The target is a PepSY domain-containing protein from Gammaproteobacteria.

Target sequence (possibly a single domain): MKTLIKYLCIVFLLMVSRNIYAAPVNISQQQAASIAQQVNAGRVLGVKRKGDTYQVKILLGNGEVKIIQVDVSSGKIK

Starting nanobody, numbered sequentially along the chain: QVQLVESGGGLVQAGGSLRLSCTASGYALSVNFEAWYRQAPGKERELVAAIFSDGGTAYADSVKGRFTISRDNTKNTVSLQMDSLKPEDTAVYYCNAFHDDPDDDDDYNFWGQGTQVTVSS

Predicted structure:
């Protein structure tokens, strides 16, 4: 009786955990910098998070400092 | 307030050398980079050389092998050694310091007033 209930609880917990959808994992600041560099070659000066975007600052070869906005959840450039 | 003062400009014959210096005065912050830009008449201002906080450097293709940027942190001075000068290097040269405070939304972009470099044939 008690042993069977333990196995049923364990199986239930395993089945519930298998059905737990993976929550979206935010991209890292390092990933955001890499994404921004794919579209704008240059030296990354820094990354700041502002709400649901990363602000990636890049010094371009022409001397312009440009801000690339990268979506925190999707990694899409805005 | 931070002020950047350039020195070392002037008139030089082609093939000659000049050394520009830029001294920061006032409150000195740790910066992301210091740089030299130049602007010739009728042209847009262009990056000449940059030196980053980690000591890395970047140069415009037109000056590689001829110009050398360096920094002396004990004197708050950034220098540009310019060798094998060409008439095409004639411009006003500007010292620049850029600081992006990681805890602040504001950028700090400091410019000197510029120093004229003229390279005669």
């Amino acid at each position: 009786m008690k042993t069977l209930i333990k196995y049923l609880c364990i199986v239930f917990l395993l089945m519930v955990s298998r059905n737990i959808y993976a929550a979206p994992v935010n991209i890292s600041q390092q990933q955001a910098a890499s994404i921004a560099q794919q579209v704008n070659a240059g030296r990354v000066l820094g990354v700041k998070r502002k709400g649901d975007t990363y602000q990636v600052k890049i010094l371009l070869g022409n001397g312009e400092v440009k801000i690339i906005q990268v979506d925190v959840s999707s990694g899409k450039i805005k | 307030q931070v002020q950047l003062v350039e020195s070392g400009g002037g008139l030089v014959q082609a093939g000659g050398s000049l050394r520009l210096s830029c001294t920061a005065s006032g409150y000195a912050l740790s910066v992301n980079f210091e740089a030299w830009y130049r602007q010739a008449p009728g042209k847009e201002r262009e990056l000449v050389a940059a030196i980053f906080s980690d000591g890395g450097t970047a140069y415009a293709d037109s000056v590689k092998g001829r110009f050398t940027i360096s920094r002396d942190n004990t004197k708050n001075t950034v220098s540009l050694q310019m060798d094998s000068l060409k008439p095409e290097d004639t411009a006003v040269y500007y010292c620049n310091a850029f600081h992006d405070d990681p805890d602040d939304d504001d950028d700090y972009n400091f410019w000197g007033q510029g120093t004229q470099v003229t390279v005669s044939s």

All structures here are predicted, and every outcome rests on a computed score for the interface rather than on measured binding.

## Variant 1

How does A58M, in the binder's CDR2, compare with the starting design?

Result: It ranks higher and becomes the current lead. Ala58 has no lasting contact with the target, whereas Met58 lies against the target's Arg43 and Leu59. The longer, flexible side chain probably reaches nonpolar surface that alanine cannot.

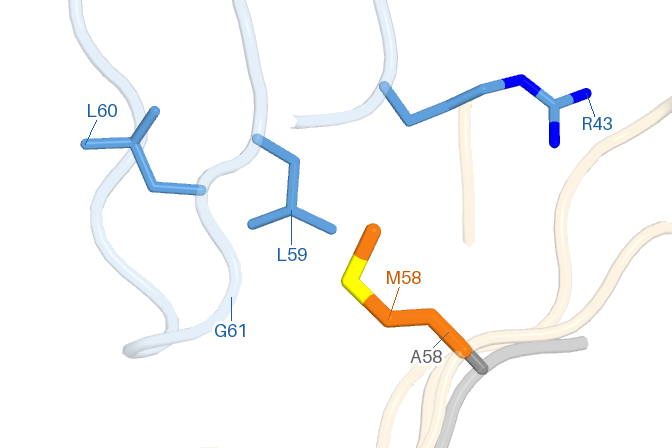
A58M near target Arg43, Leu59, Leu60 and Gly61, with the old side chain gray, the new one orange and target residues blue. Each close-up shows one of several predicted models, with close polar atoms joined by dashes; some don't hold up in repeat predictions, and the text doesn't count them.

## Variant 2

What does D100W + D103E + D106R do in CDR3?

Result: The variant is superior by the score, and all three swaps carry forward. Asp100 forms salt bridges with target Lys48 and Lys57; Trp100 instead spreads over Gly46, Val47 and both lysines. Glu103 only grazes Lys48, and Arg106 stays clear of the target. Binder Asp101 and Asp104 lose backbone hydrogen bonds to Lys48, while Asp105 settles against it. The broad indole ring is a plausible source of the gain, but no swap is tested alone.

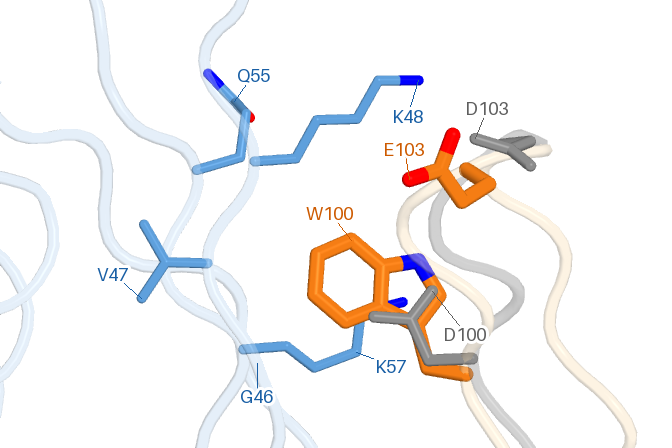
D100W and D103E beside target Gly46, Val47, Lys48, Gln55 and Lys57.

## Variant 3

How does A28I + F98N + P102V, spanning CDR1 and CDR3, fare?

Result: It scores far below the current lead. Binder Phe98 rests on target Leu45, Lys57 and Val65, but Asn98 offers only a hydrogen bond to Lys57. Position 28 remains out of contact, and Val102, like proline, just brushes Val47 and Lys48. Binder Trp100 also loses Val47, and Asp105 loses Lys48. Removing the ring at 98 is a likely cause, though the swaps are not separated.

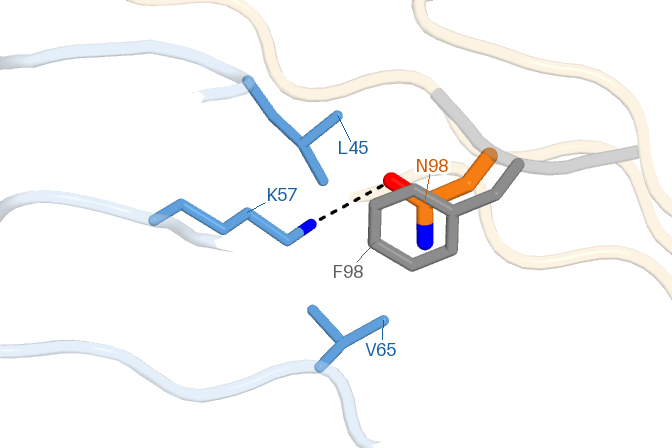
F98N with target Leu45, Lys57 and Val65.

## Variant 4

Where does F98Y + H99R + N109T, all in CDR3, rank?

Result: It ranks about level, so the current lead stays. Tyr98 keeps the ring against target Leu45 and Val65 and hydrogen-bonds to Lys57. Binder positions 99 and 109 engage nothing on the target before or after. Preserving the aromatic ring may be why the combination is tolerated.

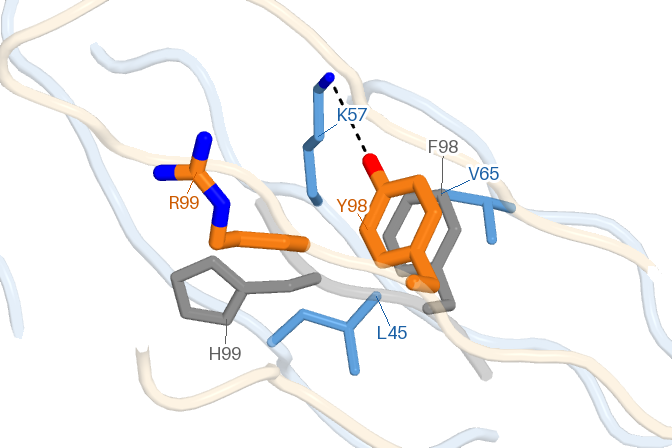
F98Y and H99R near target Leu45, Lys57 and Val65.

## Variant 5

What happens with N32I + D54L + D107L, one swap in each CDR?

Result: This variant is far inferior by the score, and its placement on the target is unreliable. In the current lead, Asn32 hydrogen-bonds to the backbone of target Leu45, while Asp54 and Asp107 form salt bridges with target Arg43 and Lys57. Aliphatic side chains can make none of these bonds, but which loss matters is unresolved.

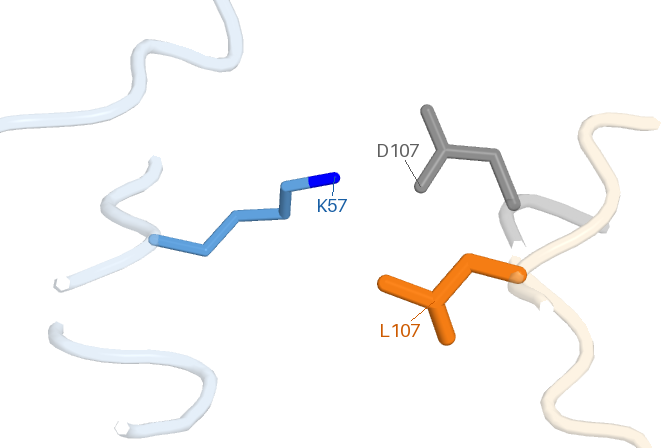
D107L near target Lys57, with the variant laid onto the earlier design's pose.

## Variant 6

How does the CDR1 swap F33M score?

Result: Far below the current lead. Binder Phe33 covers target Leu45, Leu59 and Val65, while Met33 reaches only the leucines. Binder Asn32 also loses its side-on contact with Leu45, and Asp105 loses Lys48, although Asp104 regains a backbone bond to that lysine. A thin, flexible chain appears to cover this patch less well than a flat ring.

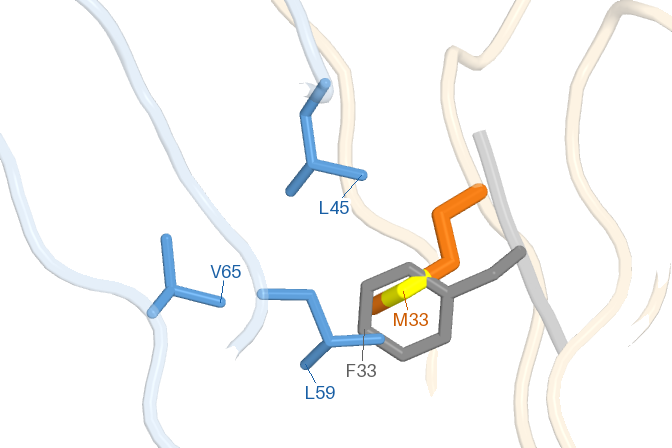
F33M with target Leu45, Leu59 and Val65.

## Variant 7

What is the effect of F98M in CDR3?

Result: The design ranks much lower. Met98 keeps target Lys57 and Val65 but misses Leu45. Binder Asn32, Trp100 and Asp105 lose their packing with Leu45, Val47 and Lys48 respectively, and new polar links from Asp104 and Asp107 to Lys48 do not compensate. With the asparagine and tyrosine variants, this suggests that position 98 needs an aromatic ring.

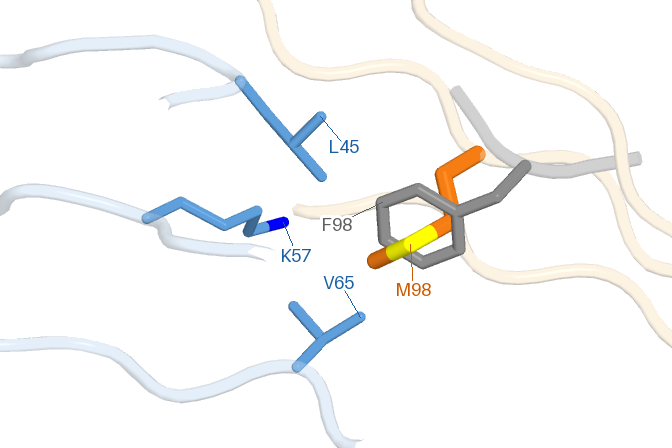
F98M with target Leu45, Lys57 and Val65.

## Variant 8

How does F33P, in CDR1, compare?

Result: It is far inferior by the score, and the prediction yields no dependable complex. Proline lacks phenylalanine's reach across target Leu45, Leu59 and Val65. It also constrains the backbone, which might disturb the binder's neighbouring Asn32.

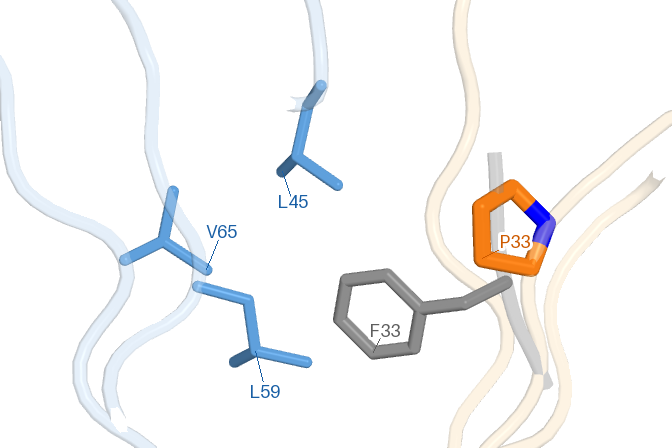
F33P by target Leu45, Leu59 and Val65, with the variant laid onto the earlier design's pose.

## Variant 9

Where does F52W, in CDR2, place the design?

Result: Far below the current lead, with no trustworthy docking arrangement. Binder Phe52 sits against target Arg43, Leu45 and Leu59. Tryptophan is also aromatic but may be too bulky for that space, an inference the uncertain structure cannot confirm.

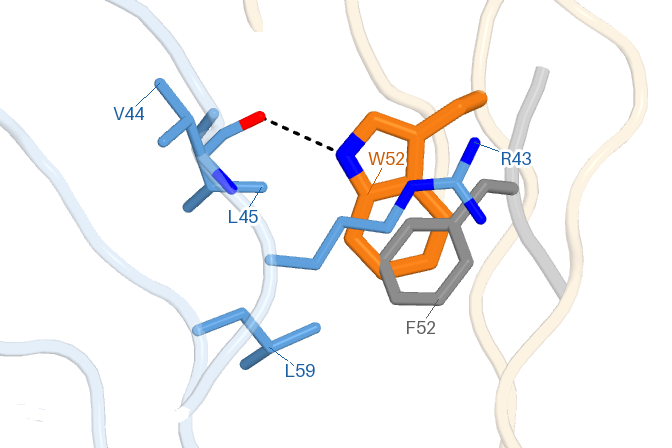
F52W among target Arg43, Val44, Leu45 and Leu59.

## Variant 10

What does N109D do in CDR3?

Result: The score is essentially unchanged, and the swap is not kept. Neither side chain holds a contact with the target, so the added negative charge presumably finds no partner among the target's lysines.

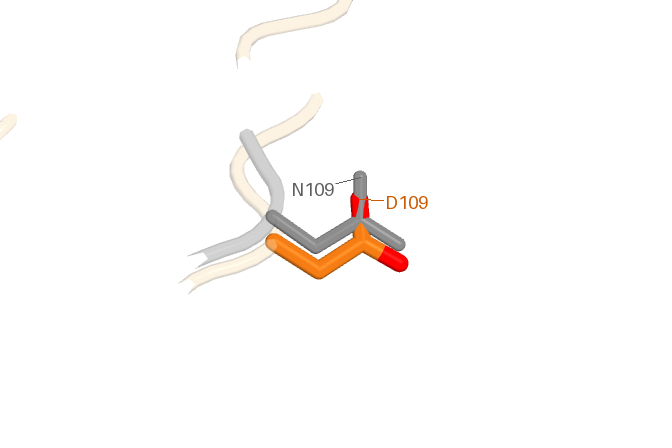
N109D, with no target residue close enough to be drawn.

## Variant 11

How does A50L, in CDR2, fare?

Result: It ranks much lower. Leu50 presses against target Leu59, which alanine only skims, but the surrounding contacts shift. Binder Met58 loses Leu59, Phe52 loses Leu45, and framework Tyr37 no longer lies against Gly63. New contacts from binder Leu47 to Asn62 and Met58 to Gly61 do not offset this. The extra bulk seems to displace well-placed neighbours.

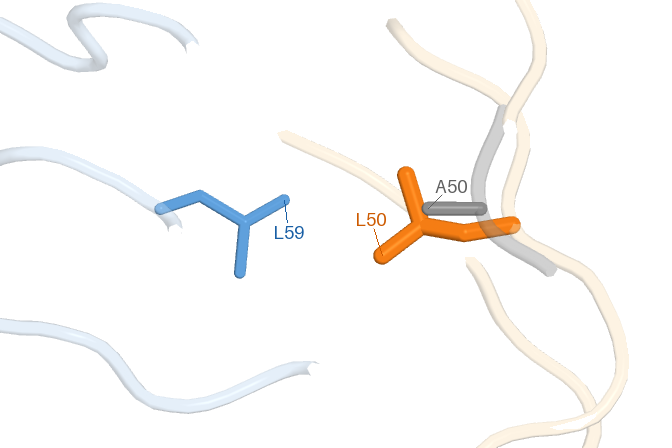
A50L beside target Leu59.

## Variant 12

What follows from N32F in CDR1?

Result: The variant scores far below the current lead. Binder Asn32 both touches target Leu45 and hydrogen-bonds to its backbone, whereas Phe32 makes no persistent contact. Binder Phe98 also loses Val65, and Asp105 loses Lys48. A small polar side chain seems needed to meet the strand's backbone, which also fits the earlier variant containing N32I.

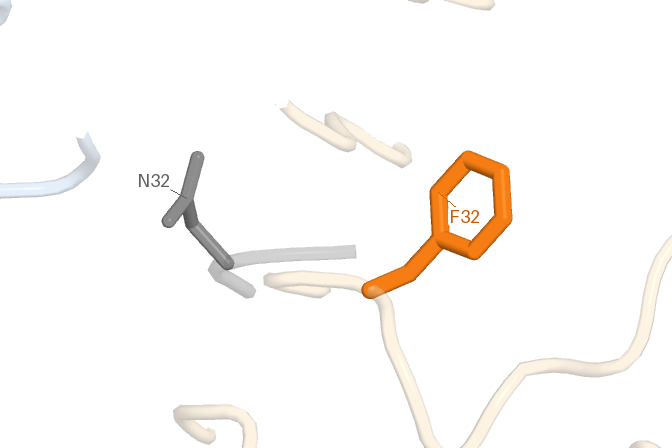
N32F, with the old binder laid onto the new pose and no target residue close enough to be drawn.

## Variant 13

How does the CDR2 swap D54F rank?

Result: About even with the current lead, which is retained. The salt bridge to target Arg43 disappears and Phe54 makes only glancing contact, but the backbone of binder Gly55 gains a hydrogen bond to that arginine. The salt bridge thus looks replaceable, so its loss alone is unlikely to explain variant 5.

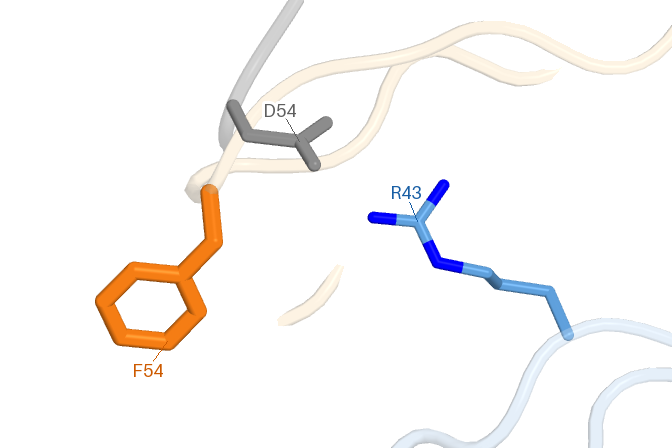
D54F next to target Arg43.

## Variant 14

What does P102I do in CDR3?

Result: It scores above the current lead and takes its place. Pro102 only brushes target Val47 and Lys48; Ile102 lies against Lys48 and hydrogen-bonds to it through its own backbone. Replacing proline frees a backbone NH, which may permit that bond. Valine makes no such bond in variant 3, so isoleucine's extra reach or the retained Phe98 may also matter.

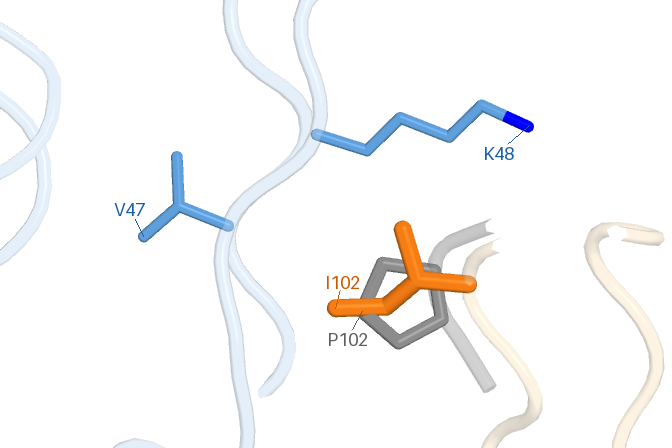
P102I beside target Val47 and Lys48.

## Variant 15

How does A28I, in CDR1, compare on its own?

Result: The ranking hardly moves, and the swap is left out. Neither residue engages the target. This suggests that A28I contributes little to the drop in variant 3.

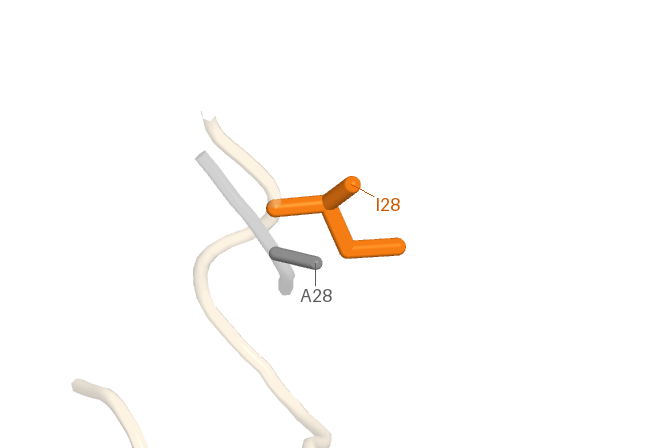
A28I, with no target residue close enough to be drawn.

## Variant 16

How does F33M score now that the binder carries Ile102?

Result: It is again far inferior by the score. Met33 keeps both target leucines but misses Val65. Binder Asn32 loses its packing with Leu45, and Met58 loses Gly42 and Arg43, while Asp104 gains a backbone bond to Lys48. The same outcome in two backgrounds supports a need for the ring at 33.

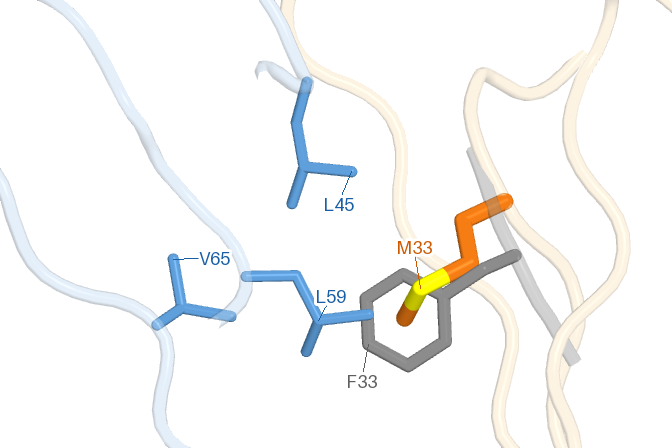
F33M in the Ile102 background, with target Leu45, Leu59 and Val65.

## What the predictions favor

The best design is variant 14, carrying A58M + D100W + D103E + D106R + P102I. It ranks far above the start, and its predicted interface is moderately confident.

Final sequence: QVQLVESGGGLVQAGGSLRLSCTASGYALSVNFEAWYRQAPGKERELVAAIFSDGGTMYADSVKGRFTISRDNTKNTVSLQMDSLKPEDTAVYYCNAFHWDIEDDRDYNFWGQGTQVTVSS

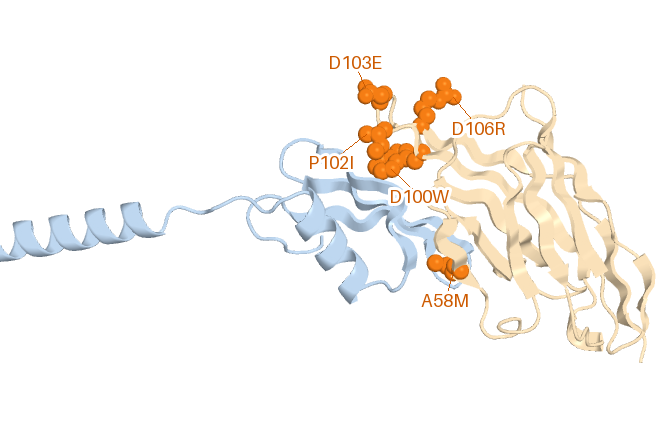
The final complex, with the target pale blue, the binder pale orange and side chains that differ from the start as orange spheres.

The predictions favor aromatic cover for the target's hydrophobic strand residues Leu45, Leu59 and Val65. The binder supplies this with phenylalanine at 33, 52 and 98, and tyrosine appears acceptable at 98. Alongside these rings, a small polar Asn32 meets the Leu45 backbone, while framework Tyr37 and Leu47 hold target Gly63.

Around that core, the favored design extends nonpolar contact, even with charged residues, whose long side chains offer hydrocarbon surface. Met58 reaches target Gly42, Arg43 and Leu59, and Ile102 meets Lys48. Trp100, introduced with two other swaps, spans Gly46 to Lys48 and Lys57. Binder Asp105 and Asp107 pair with target Lys50 and Lys57, though neither is tested alone. Asp54's pairing with Arg43 seems optional, and the swaps tried at 28, 99 and 109 show no benefit.

The predictions disfavor losing the ring at 33 or 98, placing a bulky hydrophobic residue at 32, and enlarging Ala50 to leucine or Phe52 to tryptophan.